Mutations in a minibinder against a DUF4372 domain-containing protein

Target, a DUF4372 domain-containing protein: MRDLPYNYDDIEKIINFSSWSDREKIDEMLRIDCNLYAHLGKDSTKTDKENVKKKSRNIYKSIKSIDYSMGESFLQAMDK

Starting binder, 74 residues: SILRPIRRLLKIVDGKGVELLKGHPEGEEAYAVLTEAVENPERAPSDEKLAEYYAALKAAYIDALDALEEEENN

The two are predicted to dock like this:
Amino acid sequence: MRDLPYNYDDIEKIINFSSWSDREKIDEMLRIDCNLYAHLGKDSTKTDKENVKKKSRNIYKSIKSIDYSMGESFLQAMDK
Amino acid sequence: SILRPIRRLLKIVDGKGVELLKGHPEGEEAYAVLTEAVENPERAPSDEKLAEYYAALKAAYIDALDALEEEENN
């Protein structure tokens, strides 16, 4: 039984889980995305914000690889 | 649907302070739409629309942090 959730370094592994539905993969990838965002605040550096944006973009590209329209919606909204 | 990640995002925004979204209408709208969607799932928009609002809310908060930083540096 796993006590800790997956993290950003696990995204490629998550995409490839044969026992998970697309919904389960997307839910977990978005939970990871939320955790990245949770660490940003008034004390975050410009580099911290850019790194989180970069990681979020990579997560959304990964979502697009399993659900094109949803992943594309995240990417388009993000890049405005 | 992606309402579970959206509930998580809204809880995070509540903890960071919703007041920072003042003056960022795209963020204020996204917060309101997402809140309504999680409270009334039967009337929630499509997952594609939810994704758009999810991303818009995150972008607006980061823009608000950037705006606050610019104000303090001037």
């Amino acid at each position: 039984m796993r006590d800790l959730p997956y993290n950003y370094d696990d995204i490629e592994k998550i995409i490839n889980f044969s026992s998970w539905s697309d919904r389960e993969k997307i839910d977990e990838m978005l939970r990871i995305d939320c955790n990245l965002y949770a660490h940003l605040g008034k004390d975050s550096t410009k580099t911290d914000k850019e790194n989180v944006k970069k990681k979020s973009r990579n997560i959304y590209k990964s979502i697009k690889s399993i659900d094109y329209s949803m992943g594309e919606s995240f990417l388009q909204a993000m890049d405005k | 649907s992606i309402l579970r990640p959206i509930r998580r995002l809204l809880k995070i925004v509540d903890g960071k302070g919703v007041e920072l979204l003042k003056g960022h209408p795209e963020g204020e709208e996204a917060y309101a739409v997402l809140t309504e969607a999680v409270e009334n799932p039967e009337r929630a928009p499509s997952d594609e629309k939810l994704a758009e609002y999810y991303a818009a809310l995150k972008a607006a908060y980061i823009d608000a942090l950037d705006a606050l930083e610019e104000e303090e540096n001037n």

The target site was mostly helical. Binder helices 1 and 3 covered a largely nonpolar surface that included target L30, C34, Y37, M70 and F74, and reached the target's L40–K42 loop and its basic K49 and K53. All structures and outcomes here were computed, not measured. Each variant was made from and compared with the reference, the best design up to that point.

1. I12Y/K16L/L20Y changed three binder residues. I12 had packed against target C34, Y37 and A38, K16 had hydrogen-bonded to the target backbone at Y37, A38 and L40, and L20 had grazed target K42. In this variant, predicted recognition of the target was poorer than in the reference. Y20 hydrogen-bonded to target K42, but Y12 lost target Y37 and L16 lost the backbone bonds, a plausible cost.

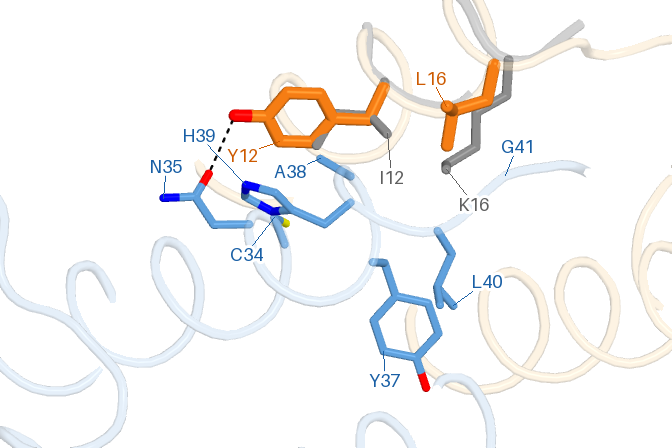
I12Y and K16L near target C34, Y37, A38 and L40, with old side chains gray, new ones orange and target residues blue. Only one of the repeated predictions is pictured each time, with dashes for its possible hydrogen bonds; a bond that most other predictions lack is treated as absent in the text.

2. K58Q replaced a helix 3 lysine that formed a salt bridge with target D33, hydrogen-bonded to target S56 and Y60, and lay against target Y37. The mutation had a roughly neutral influence on predicted binding. Glutamine hydrogen-bonded to target D33 and Y60, suggesting that the charge was dispensable.

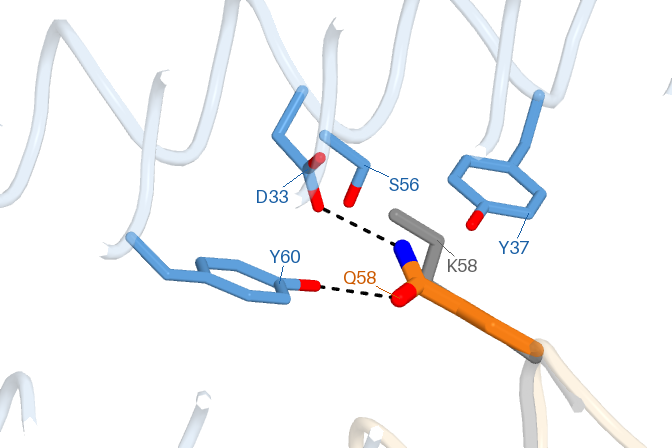
K58Q with target D33, Y37, S56 and Y60.

3. I2Y/K16G/D47W altered I2, which touched target L30 and M70, the backbone-binding K16, and D47, which touched target M70. The predicted binding outcome, relative to the reference, was a large loss. Y2 reached target R23 and I26, and W47 reached target F74, but G16 made no lasting contact. The aromatic packing apparently could not replace the lysine's hydrogen bonds.

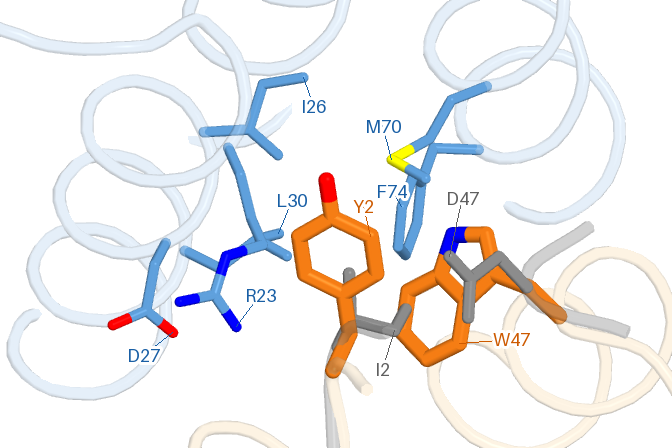
I2Y and D47W with target R23, I26, L30, M70 and F74.

4. A51W/L65N/L68E changed helix 3, where A51 had rested on target F74, L65 on target G41 and K42, and L68 on target K42. The variant showed a large loss in computed affinity. Its placement on the target was too uncertain to read contacts from. Tryptophan may have overfilled the alanine's space, though losing either leucine could also have mattered.

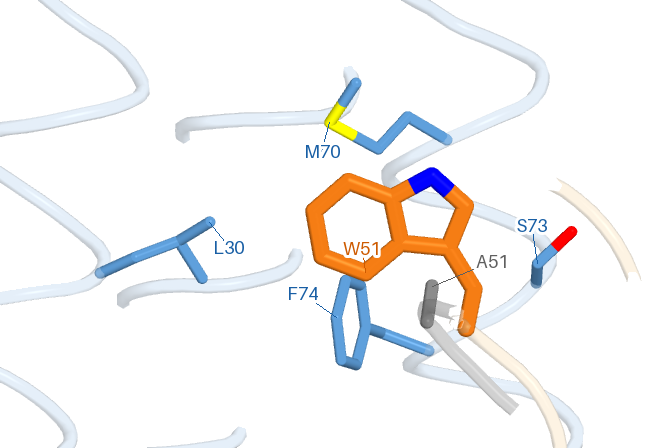
A51W with target L30, M70, S73 and F74.

5. L20E put an acid in place of a binder loop leucine that only brushed target K42. Next to the reference, the variant was predicted to bind about equally well. E20 formed a salt bridge with target K42, while binder L68 lost contact with that lysine. The two effects may have cancelled.

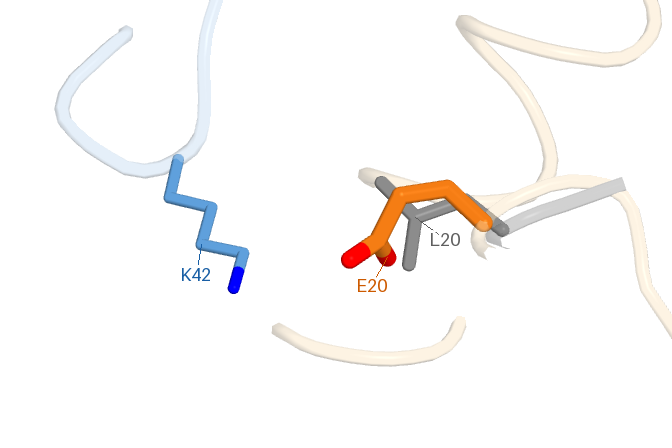
L20E beside target K42.

6. Y61H exchanged a helix 3 ring lying against target Y37 for a smaller one. Set against the reference, the variant was modelled as a roughly equivalent binder. Histidine kept the packing and added a hydrogen bond to target Y37, perhaps worth little because it displaced bonds to water.

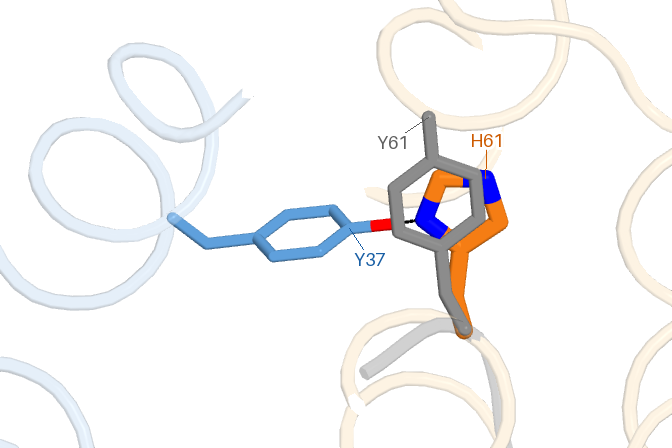
Y61H beside target Y37.

7. L65W enlarged the helix 3 residue lying on target G41 and K42. Predicted recognition of the target was far poorer than in the reference. Tryptophan touched the same residues, but binder K16, Y54 and L68 lost packing against target A38, D33 and K42, respectively. The bulky ring probably disturbed how the binder sat.

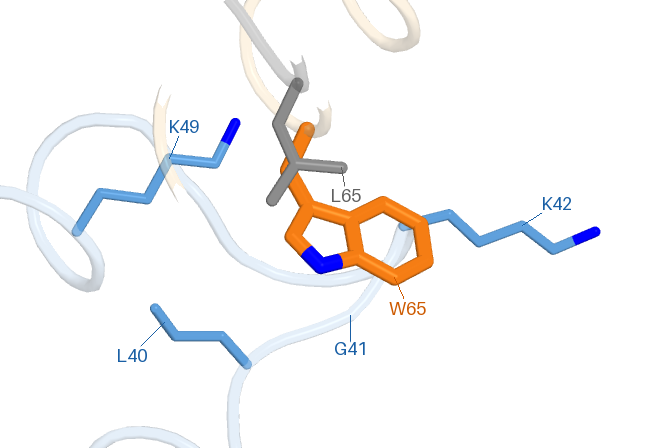
L65W with target L40, G41, K42 and K49.

8. E48H replaced a glutamate early in helix 3 that hydrogen-bonded to target S69. The mutation had little influence on computed binding. Histidine bonded to target S73 instead, apparently an even trade of one serine for another.

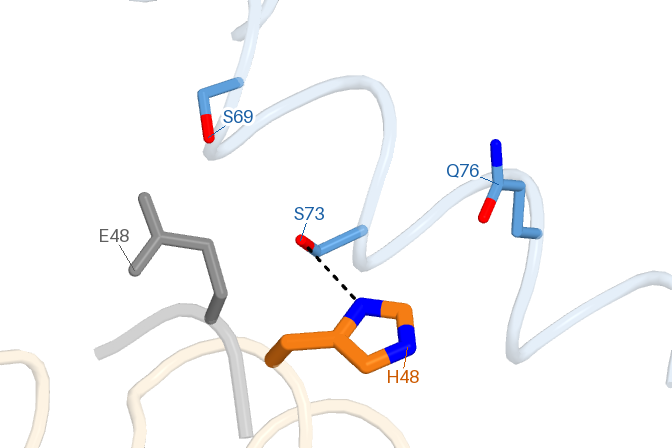
E48H with target S69, S73 and Q76.

9. K16L, this time alone, removed the helix 1 lysine that bonded to the target backbone at Y37, A38 and L40. Compared with the reference, the predicted outcome was a large loss of binding. Leucine found no stable contact. The lysine's ammonium group likely capped carbonyls exposed at the end of the target helix, which neither leucine nor glycine can do. The milder loss in variant 1 suggested that its other mutations had partly compensated.

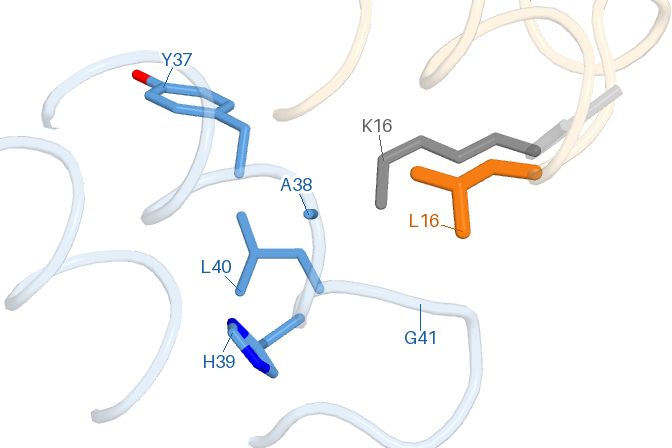
K16L beside target Y37 through G41.

10. Y61M swapped the ring resting on target Y37 for a flexible, nonpolar chain. The variant showed a gain in predicted affinity and became the reference. Methionine touched the same target tyrosine, so the contacts alone did not explain the gain. It may have fitted more easily than either ring.

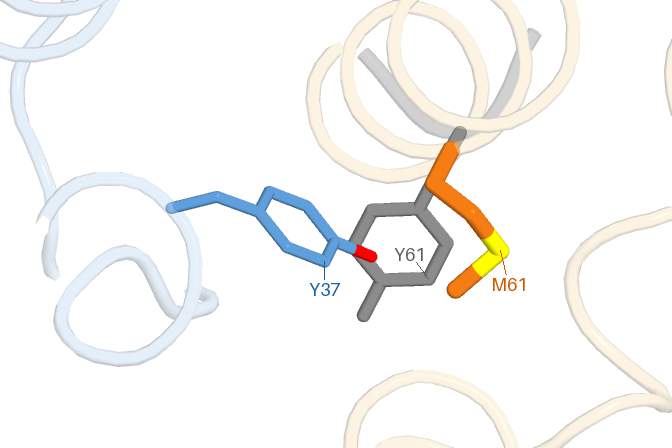
Y61M beside target Y37.

11. K58G removed the side chain that reached target D33, Y37, S56 and Y60. Next to the reference, this variant was predicted to bind better, and it was carried forward. Glycine scarcely met target Y37 and binder K16 lost some contacts, but binder L9, E52 and A55 gained packing on target C34, S73 and Y60, respectively. Since glutamine had been neutral, removing bulk probably mattered more than removing charge, letting the helices settle closer.

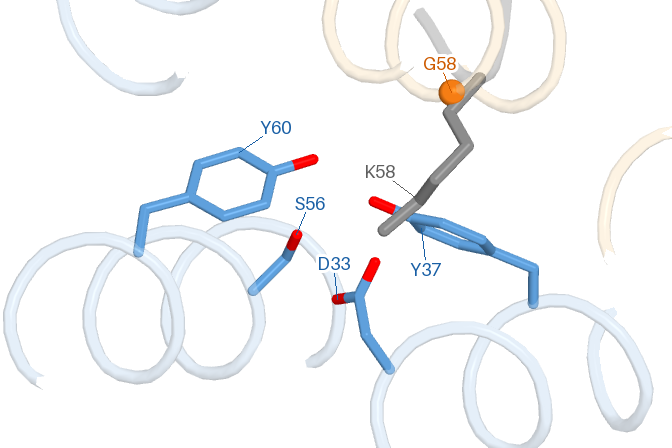
K58G with target D33, Y37, S56 and Y60.

12. S1D/L9F/E52I changed S1, in slight contact with target R23, L9, against target C34 and Y37, and E52, against target S73. Set against the reference, the variant was a weaker predicted binder. The new residues kept those partners and I52 added target A77, but binder I12, Y54 and A55 each lost some packing. Crowding by F9 was one possible cause, not tested alone.

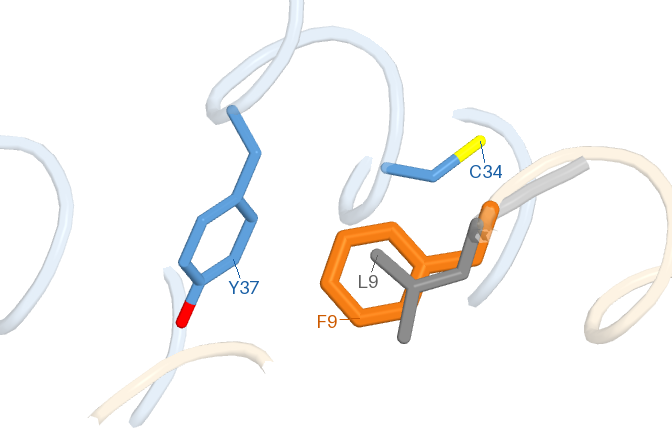
L9F with target C34 and Y37.

13. I62Q put an amide where isoleucine had packed among target Y37, L40, K49 and K53. Modelled recognition of the target was far poorer than in the reference. Glutamine lost both lysines, and the salt bridge from binder D63 to target K53 disappeared. The hydrocarbon stems of these lysines probably needed a nonpolar partner.

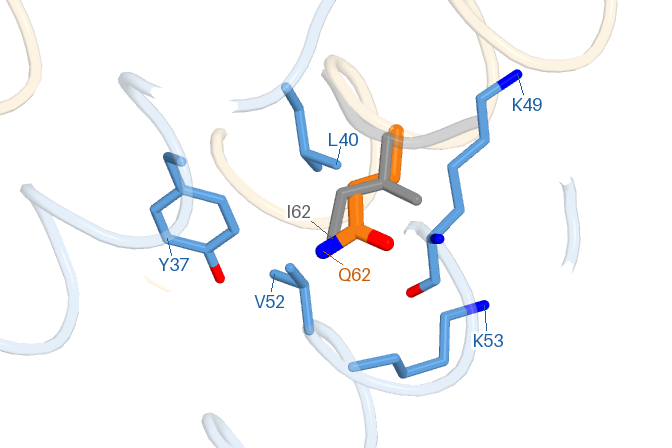
I62Q with target Y37, L40, K49, V52 and K53.

14. Y54F/A59V/M61I changed helix 3. Y54 had hydrogen-bonded to target D33 amid neighbors including target L30, C34 and F74, A59 had lacked a steady partner, and M61 had touched target Y37. Together the mutations favored predicted binding, and the variant became the reference. F54 kept target L30, C34 and F74 without the hydrogen bond, V59 reached target M78, and I61 only skimmed target Y37. A better nonpolar fit was likely, but no single mutation could be credited.

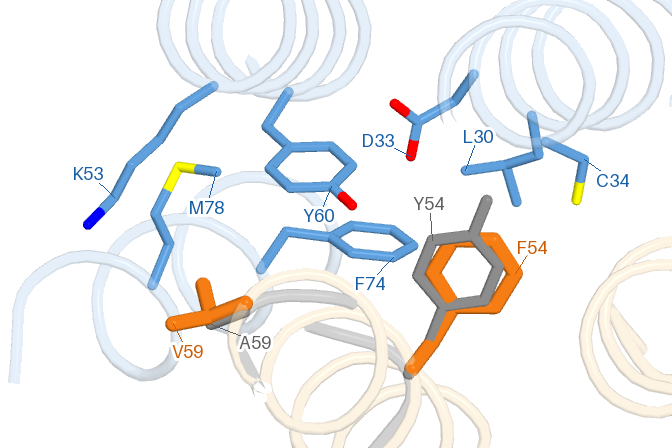
Y54F and A59V with target L30, D33, C34, F74 and M78.

15. A51L/V59E/L68Y replaced residues resting on target F74, M78 and K42, respectively. The computed binding outcome against the reference was a large loss. L51 added target M70, E59 traded target M78 for a salt bridge with target K53, and Y68 stayed on target K42, while binder I2 and P5 lost packing. As in variant 4, bulk at binder position 51 may have pushed the surfaces apart, though the other mutations may have contributed.

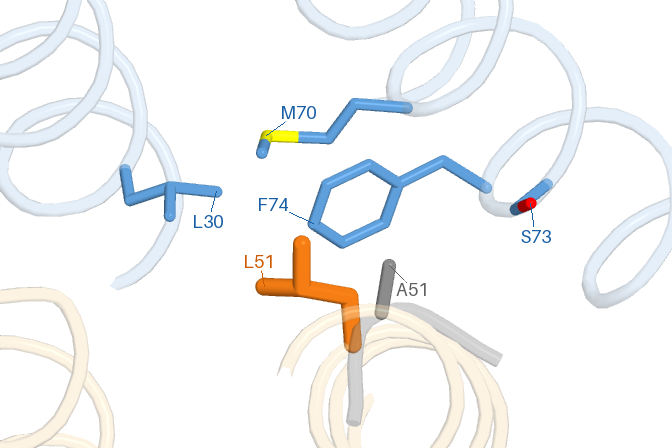
A51L with target L30, M70, S73 and F74.

16. R8L/K11E/I62L altered R8, lying on target R31 and C34, K11, without a steady contact, and I62, against target Y37, K49 and K53. The variant showed essentially no change in predicted affinity and was not kept. L8 and L62 retained the same partners and E11 stayed free, suggesting that leucine supplied comparable packing at both sites.

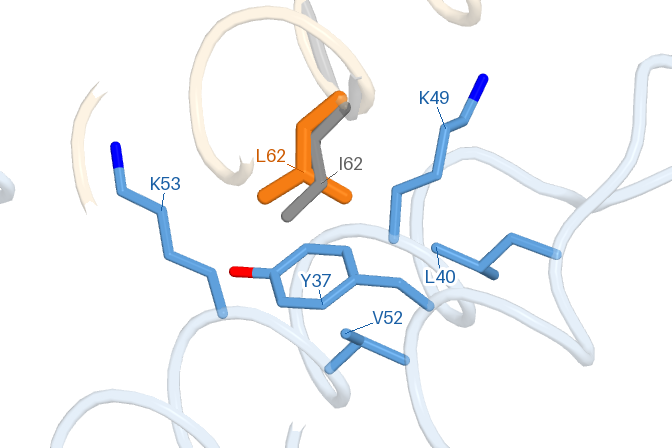
I62L with target Y37, L40, K49, V52 and K53.

17. E69S shortened a glutamate late in helix 3 that formed a salt bridge with target K49. Next to the reference, the variant was expected to bind about equally well, so the reference stood. Serine hydrogen-bonded to the same lysine and binder D63 paired with target K53, which may have offset the lost bridge.

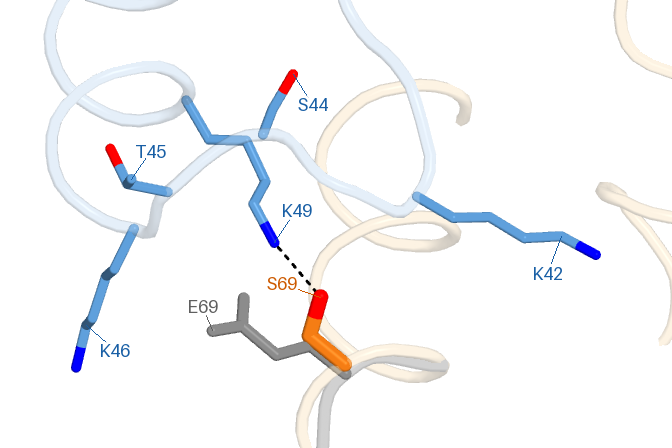
E69S with target K42, S44, T45, K46 and K49.

The best design was variant 14, which carried Y54F/K58G/A59V/Y61I relative to the start and was predicted to bind far better, with a confidently modelled interface.

Final binder: SILRPIRRLLKIVDGKGVELLKGHPEGEEAYAVLTEAVENPERAPSDEKLAEYFAALGVAIIDALDALEEEENN

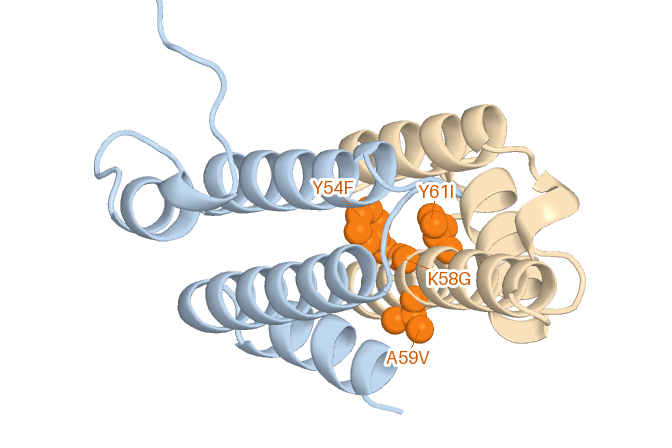
The final complex, with the target pale blue, the binder pale orange and side chains that differ from the start as orange spheres.

The predictions favored a close, nonpolar interface with a polar anchor. The clearest preferences were for lysine at binder position 16, bonding to the target backbone at Y37, A38 and L40, and for isoleucine or leucine at binder position 62, against target Y37, K49 and K53. Binder position 58 did best as glycine, and position 61 did better as methionine than as tyrosine or histidine. Binder F54, on target L30, C34 and F74, and V59, on target M78, were favored as a set with I61. The predictions disfavored removing the binder's K16, making position 62 polar and putting tryptophan at 65. Larger residues at binder positions 9 and 51 were also suspect, though tried only in combinations. Adding or exchanging polar contacts at binder positions 20, 48 and 69 made little predicted difference.